# Substitutions in a nanobody designed against NifT

The target is the nitrogen fixation protein NifT.

Target sequence: MAKVMLTQRGEEIKFYIAKKDMEEVIESVEIDGETYGGEVLLKNGDRWYFDPIPKKFPADVVAKRVGE

Starting nanobody, numbered sequentially along the chain: QVQLVESGGGLVQAGGSLRLSCAASGSISSFYTMGWYRQAPGKQRELVATIEDDGDTDYADSVKGRFTISRDNAKNTVYLQMNSLKPEDTAVYYCRHTTIISGDLLKYWGQGTQVTVSS

Predicted structure:
């Protein structure tokens, strides 16, 4: 489990992993509507999961890397 | 807008200890993550340790159990206690500060401090 900050820059949603000081871009997300989340695919190919939140940025979530 | 000043580097024999300091100043509202990176000659800069605004820490596998990151919020200063130093710890150590302003992450580097571990 890791603290992640979601920020928006234009149409890109950034995925910042605090404990690794690592910023990635979300490629796709399972749920994208009034809520945002579920399984996410990052542009670097990594997959993560966080419980859906209201789609409002910036936002903090607790995320888990999905084993693949 | 943020200045980071590292200190505490130097020459030490293998098995010895050093304590690095990184003082942050300037337009600081709060940090999101502070940490230490290192770069040995001919190698890429690598993450050594992080400390988050809530005090949570993380370490590279190569330094776990030997290095400890800590902070003094009153001084806006982060420390890296390095024990049981090995020649492979020889590198320039850089302080790193990541903060959030107006929904954007802003990232800062210090100028670095040399750590040399002789065998």
């Amino acid at each position: 489990m890791a603290k992640v900050m979601l920020t928006q820059r234009g149409e890109e949603i950034k995925f910042y992993i605090a404990k690794k000081d690592m910023e990635e871009v979300i490629e796709s997300v399972e749920i994208d509507g009034e809520t945002y989340g579920g399984e996410v695919l990052l542009k670097n190919g990594d997959r993560w999961y966080f419980d859906p939140i209201p789609k409002k940025f910036p936002a903090d979530v607790v995320a888990k890397r999905v084993g693949e | 807008q943020v200045q980071l000043v590292e200190s505490g580097g130097g020459l030490v024999q293998a098995g010895g200890s050093l304590r690095l300091s990184c003082a942050a100043s300037g337009s600081i509202s709060s940090f999101y993550t502070m940490g230490w990176y290192r770069q040995a000659p001919g190698k890429q800069r690598e993450l050594v340790a992080t400390i988050e605004d809530d005090g949570d820490t993380d370490y590279a596998d190569s330094v776990k159990g030997r290095f400890t990151i800590s902070r003094d919020n009153a001084k806006n200063t982060v420390y890296l206690q390095m024990n049981s130093l090995k020649p492979e710890d020889t590198a320039v150590y850089y302080c790193r500060h990541t903060t959030i302003i107006s929904g954007d992450l802003l990232k800062y580097w210090g100028q670095g401090t040399q750590v040399t571990v002789s065998s």

All structures and outcomes below are model predictions, and none has been tested experimentally.

## 1. Positions 58 and 105

Changing binder Asp58 to Asn and Leu105 to Arg gives a variant that ranks far worse than the starting design, which remains the incumbent (the best design so far). No binding pose is predicted with confidence. Asp58, in CDR2, had formed a salt bridge with target Lys20, while Leu105, in CDR3, had packed against target Tyr16 and Glu23. Removing the acid or charging the hydrophobic side chain could each be responsible.

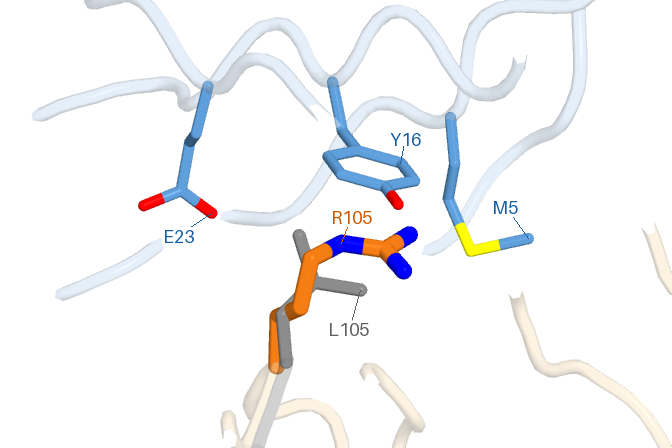
Leu105 to Arg beside target Met5, Tyr16 and Glu23, with the old side chain gray, the new one orange and target residues blue. Dashes in these pictures mark polar contacts in a single prediction; a bond that most other predictions lack is treated as absent in the text.

## 2. Positions 50, 58 and 107

With Thr50 to Gln, Asp58 to Trp and Lys107 to Asn, the nanobody is expected to be a much weaker binder. The model cannot place it reliably. In the incumbent, Thr50 hydrogen-bonds to the backbone of target Lys19, and Asp58 and Lys107 pair with target Lys20 and Glu23, respectively. Neutral replacements cannot form those salt bridges, and the larger CDR2 side chains may crowd Lys19.

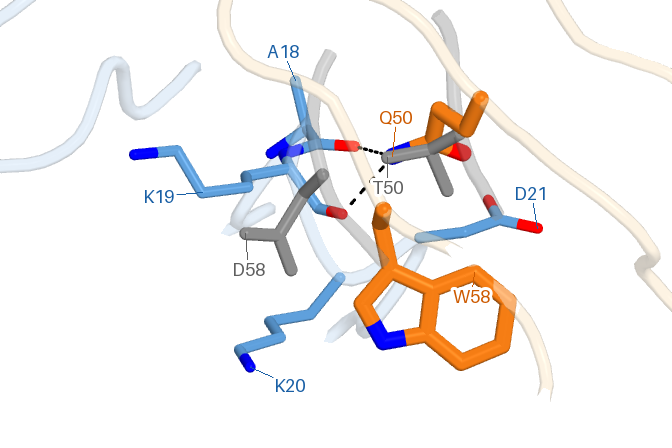
Thr50 to Gln and Asp58 to Trp near target Ala18, Lys19, Lys20 and Asp21.

## 3. Positions 98, 105 and 107

The CDR3 substitutions Thr98 to Asn, Leu105 to Arg and Lys107 to Arg together rank far worse. The pose is again uncertain. Thr98 had rested against target Tyr16 and hydrogen-bonded to target Asp21. Arginine preserves the charge at 107, so suspicion falls more on the two residues that covered the Tyr16 ring, although neither is tested alone.

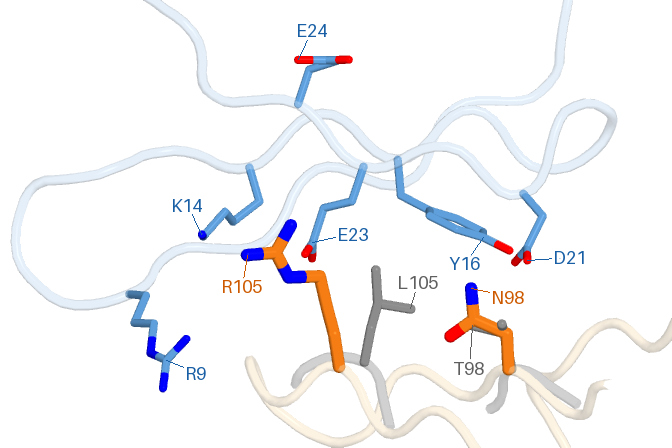
Leu105 to Arg and Thr98 to Asn, overlaid on the earlier pose, near target Tyr16, Asp21 and Glu23.

## 4. Positions 53 and 103

Asp53 to Leu with Gly103 to Gln ranks about level with the incumbent, which is retained. Leu53 gives up the salt bridge to target Lys3, and binder Lys107 stops packing on target Glu23. Meanwhile Gln103 reaches target Gln8 and Phe57, packing against both and hydrogen-bonding to their backbones. The gains and losses may cancel.

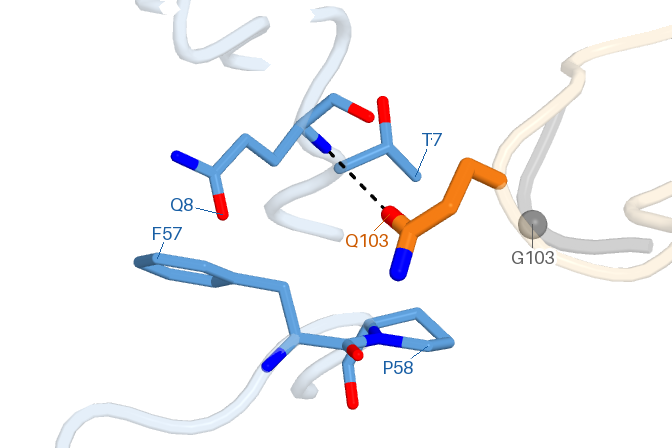
Gly103 to Gln with target Thr7, Gln8, Phe57 and Pro58.

## 5. Positions 98 and 107

A weaker binder is expected from Thr98 to Ile and Lys107 to Gln. Isoleucine has no hydroxyl to offer target Asp21 and only grazes target Tyr16 and Ala18. Gln107 makes no lasting contact in place of the salt bridge to target Glu23. The pose shifts, and binder Thr33 trades its hydrogen bond to the Ala18 backbone for packing. Losing polar links to both acids plausibly explains the decline.

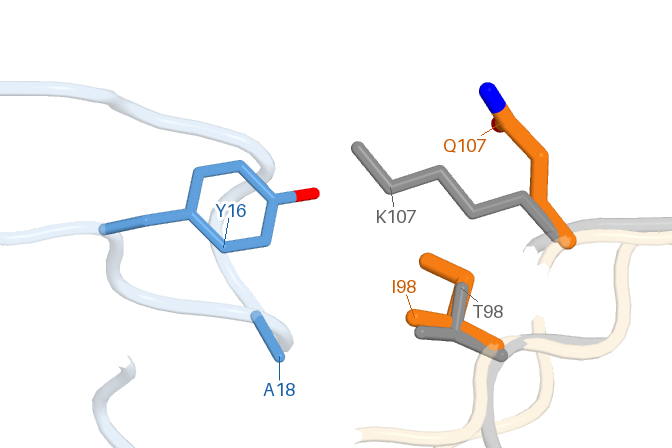
Thr98 to Ile and Lys107 to Gln near target Tyr16 and Ala18, with the old binder overlaid on the new pose.

## 6. Positions 32, 99 and 107

Combining Tyr32 to Ile, Thr99 to Leu and Lys107 to Phe leaves the ranking essentially unchanged, and the incumbent stays. Tyr32, in CDR1, had packed on target Lys3, Met5, Tyr16 and Ala18 and hydrogen-bonded to target Asp60. Isoleucine keeps only the Tyr16 contact. Phe107 leaves target Glu23 for Tyr16, and position 99 makes no consistent contact before or after. New packing on the Tyr16 ring may offset the losses.

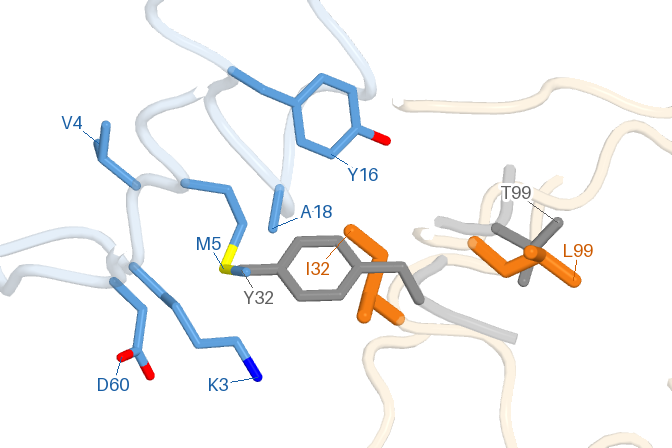
Tyr32 to Ile and Thr99 to Leu with target Lys3, Met5, Tyr16, Ala18 and Asp60.

## 7. Position 104

Asp104 to Leu, a single CDR3 substitution, ranks better and becomes the incumbent. The contacts do little to explain why. The aspartate had no stable partner, the leucine merely brushes target Gln8, and binder Thr33 loses its hydrogen bond to the backbone of target Ala18. Removing an unpaired charge from the edge of the interface is one possible benefit.

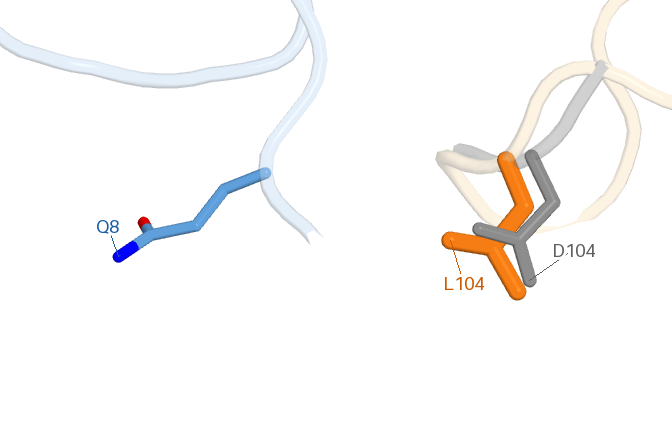
Asp104 to Leu beside target Gln8.

## 8. Positions 31, 54 and 58

The variant carrying Phe31 to Trp, Asp54 to Glu and Asp58 to Pro ranks worse. Trp31 adds packing on target Met5 and Tyr16 and a hydrogen bond to target Asp60. Glu54 forms a salt bridge with target Lys3, but binder Glu52 loses its own. Pro58 lies against target Lys19 and cannot pair with target Lys20, and binder Thr50 no longer packs on Lys19. The disturbance to CDR2 appears to outweigh the additions.

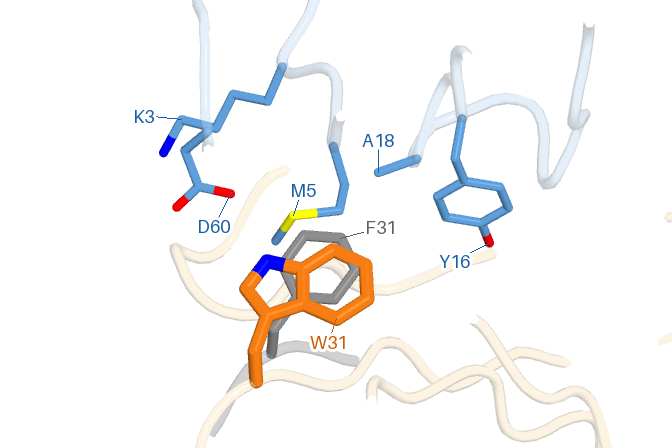
Phe31 to Trp with target Lys3, Met5, Tyr16, Ala18 and Asp60.

## 9. Positions 53, 58 and 98

Asp53 to Tyr, Asp58 to Glu and Thr98 to Lys are together expected to make a far weaker binder. No dependable pose emerges. The original residues linked to target Lys3, Lys20 and Asp21, respectively. Variant 4 tolerated losing Asp53, so the bulk of tyrosine or the greater length of the other replacements may matter more. Keeping an acid at 58 does not suffice in this combination.

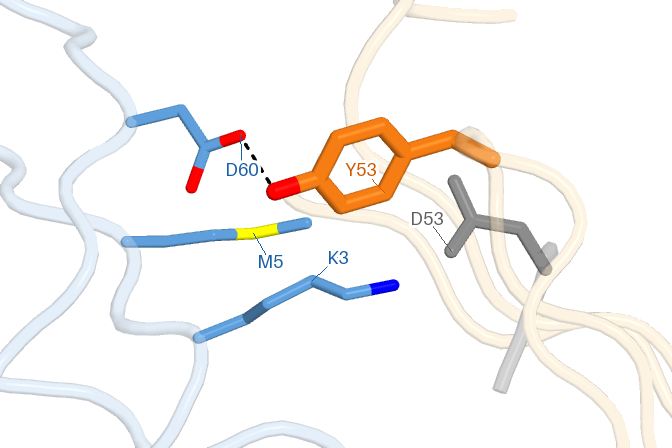
Asp53 to Tyr near target Lys3, Met5 and Asp60.

## 10. Positions 50, 100 and 103

After Thr50 to Asp, Ile100 to Val and Gly103 to Val, the design ranks far worse. Val100 keeps target Met5 and adds target Pro58, while Val103 packs on target Gln8 and forms a main-chain hydrogen bond with it. Asp50, however, loses threonine's packing and backbone hydrogen bond at target Lys19. Binder Asp56 gains a salt bridge to that lysine, but binder Glu52 and Leu47 stop packing on Lys19 and Lys20, respectively. A carboxylate probably suits position 50 poorly because, unlike a hydroxyl, it cannot donate a hydrogen bond.

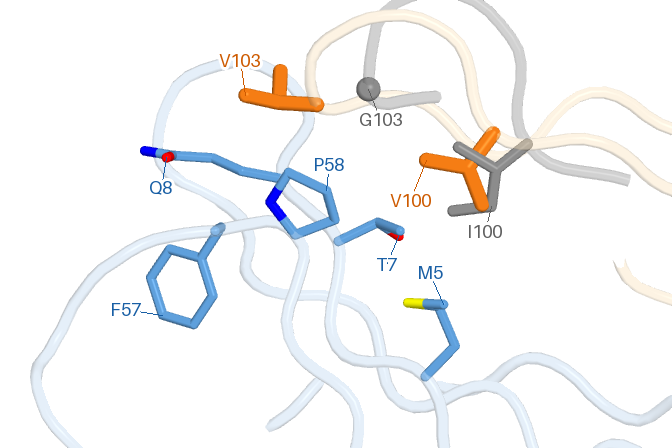
Gly103 to Val and Ile100 to Val with target Met5, Thr7, Gln8, Phe57 and Pro58.

## 11. Positions 100, 101 and 105

Ile100 to Leu, Ile101 to Tyr and Leu105 to Ala yield what is expected to be a stronger binder, and all three are carried forward. The pose shifts. Whereas Ile100 packed only on target Met5, Leu100 sits among Lys3, Val4, Met5, Tyr16 and Ala18. Ala105 retains target Tyr16 but not Glu23, and Tyr101 just reaches target Asp60. Binder Phe31 now packs on target Asp60, Val61 and Val62, while binder Thr33 and Thr98 lose contacts with Tyr16. Fuller hydrophobic burial is a likely explanation, though no single substitution can be credited.

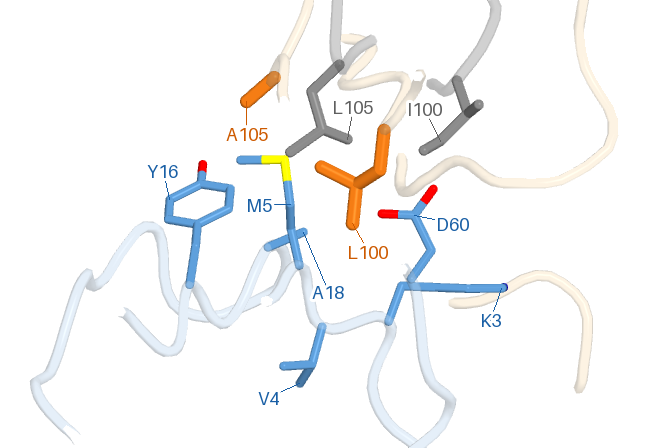
Ile100 to Leu and Leu105 to Ala with target Lys3, Val4, Met5, Tyr16 and Ala18, the old binder overlaid on the new pose.

## 12. Positions 32, 100 and 103

Tyr32 to Leu, Leu100 to Ile and Gly103 to Leu rank far worse than the new incumbent. The model finds no convincing placement. Tyr32 had been hydrogen-bonding through its backbone to target Lys3, and Gly103 lay close to target Met5, Thr7 and Pro58. Isoleucine, which branches nearer the backbone, may fit the Leu100 site less well, but the other substitutions could equally be the cause.

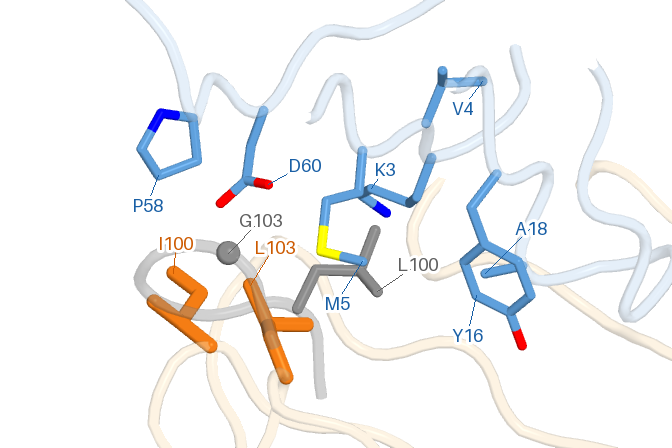
Leu100 to Ile and Gly103 to Leu, overlaid on the earlier pose, near target Lys3, Met5, Tyr16 and Pro58.

## 13. Positions 32 and 103

With Tyr32 to Asn and Gly103 to Thr, a much weaker binder is expected. The pose is unresolved even with Leu100 intact. Asparagine could in principle keep the backbone bond to target Lys3, so contacts alone do not explain the result. Both positions accepted substitutions in variants 4 and 6, but the shifted pose may depend more on the tyrosine ring or leave less room at 103.

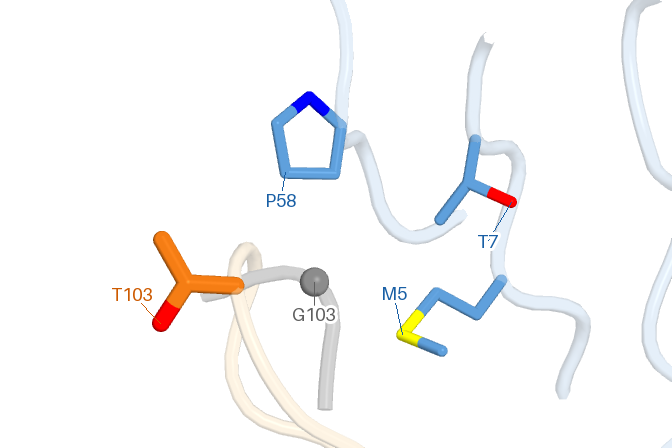
Gly103 to Thr near target Met5, Thr7 and Pro58.

## 14. Positions 50, 53 and 58

A CDR2 variant with Thr50 to Asp, Asp53 to Ser and Asp58 to Ser ranks far worse. Its position on the target is uncertain. The serines cannot replace the salt bridges to target Lys3 and Lys20, and Asp50 removes the hydroxyl that met the backbone of target Lys19. Where the acids sit probably matters as well as their overall charge.

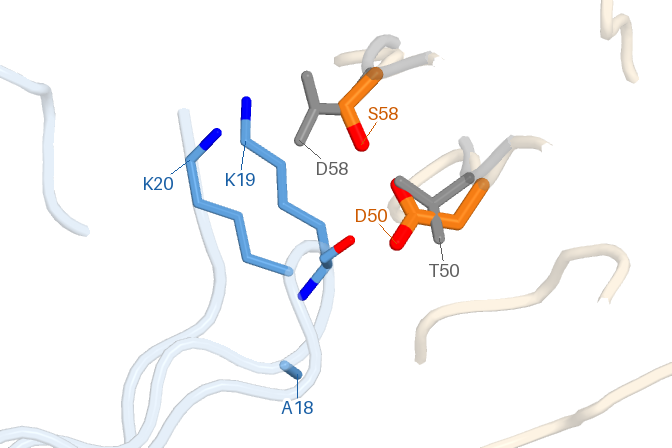
Asp58 to Ser and Thr50 to Asp, overlaid on the earlier pose, beside target Ala18, Lys19 and Lys20.

## 15. Position 52

Glu52 to Trp alone is expected to give a far weaker binder. No credible pose remains. In the incumbent, this CDR2 glutamate forms a salt bridge with target Lys3, hydrogen-bonds to its backbone and packs on target Lys19. Tryptophan lacks the charge and is probably too large for the space between the lysines. This one substitution cannot distinguish the two effects.

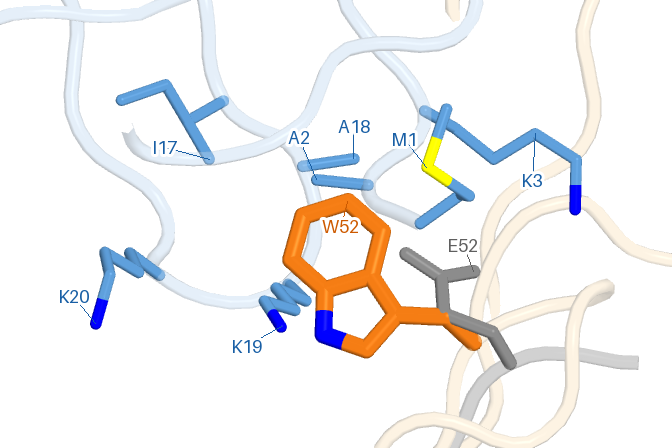
Glu52 to Trp, overlaid on the earlier pose, near target Lys3, Ala18, Lys19 and Lys20.

## 16. Positions 96 and 104

The pair Arg96 to Asn and Leu104 to Trp ranks better and replaces the incumbent. Asn96 gives up arginine's hydrogen bond to target Tyr16 and its salt bridge with target Asp21, while Trp104, like leucine, only skims target Met5. The gains appear elsewhere: binder Lys107 hydrogen-bonds to Tyr16, and binder Glu52 and Asp58 add packing on target Lys3 and Lys20, respectively. The shorter residue at 96 may free room for Lys107, but the two substitutions are not separated.

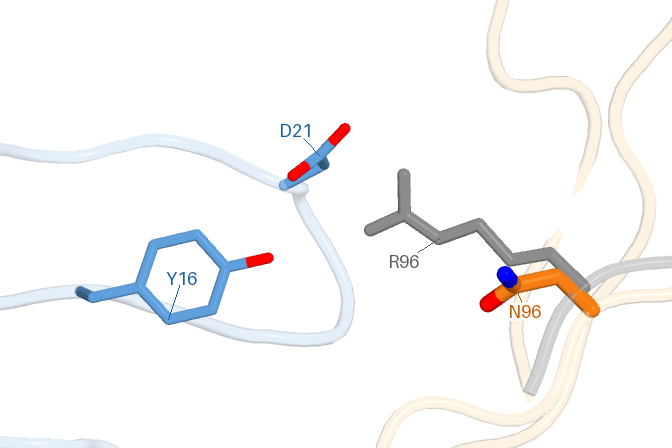
Arg96 to Asn with target Tyr16 and Asp21.

## 17. Positions 30, 32 and 103

Ser30 to Gly, Tyr32 to Arg and Gly103 to Phe produce a variant that ranks far worse. It cannot be placed with confidence. Ser30 had only slight contact with target Lys3. Arg32 could bring a like charge near that lysine, and Phe103 could crowd target Met5, Thr7 and Pro58. As in variants 12 and 13, positions 32 and 103 change together, so their effects remain entangled.

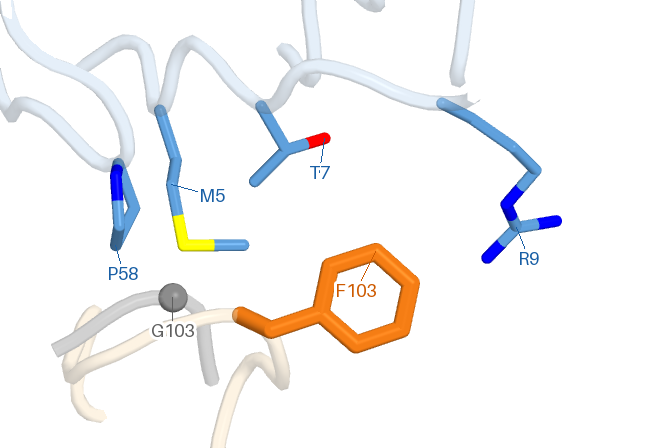
Gly103 to Phe near target Met5, Thr7, Arg9 and Pro58.

## What the predictions favor against NifT

Variant 16 is the best design overall. It has a confidently predicted interface and ranks far better than the start, from which it differs by Arg96 to Asn, Ile100 to Leu, Ile101 to Tyr, Asp104 to Trp and Leu105 to Ala.

Final sequence: QVQLVESGGGLVQAGGSLRLSCAASGSISSFYTMGWYRQAPGKQRELVATIEDDGDTDYADSVKGRFTISRDNAKNTVYLQMNSLKPEDTAVYYCNHTTLYSGWALKYWGQGTQVTVSS

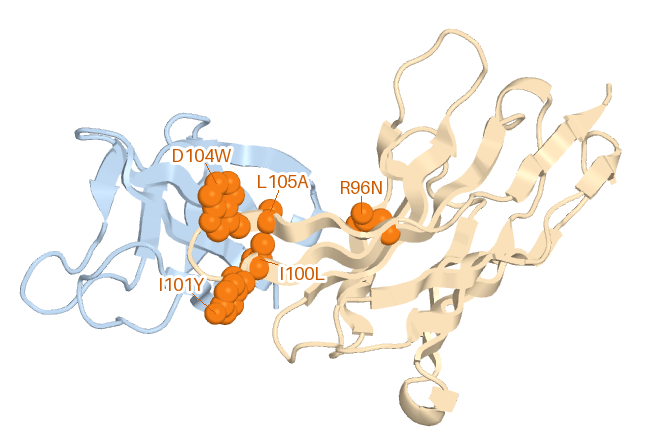
The final complex, with the target pale blue, the binder pale orange and side chains that differ from the start as orange spheres.

The predictions favor an acidic CDR2 facing the target's lysines. Binder Glu52 and Asp53 pair with Lys3, Asp56 with Lys19, and Asp58 with Lys20. Glu52 has the most direct support, whereas Asp53 proved replaceable in one variant. Position 50 appears to need a small hydrogen-bond donor for the Lys19 backbone.

They also favor hydrophobic cover around target Met5, Tyr16 and Ala18, supplied by binder Leu100 with a small Ala105 against Tyr16. Binder Phe31 extends the packing to target Val61 and Val62. Target Asp21 is met by binder Tyr37 and Lys107, with no need for arginine at 96. At the peripheral position 104, a nonpolar residue is preferred to aspartate.

The changes to avoid are tryptophan at 52, arginine at 105, replacement of Thr50, Asp58 or Thr98, and joint replacement of Tyr32 and Gly103 in the final pose. Apart from the first, these cautions rest on combined substitutions and do not establish the cost of any one alone.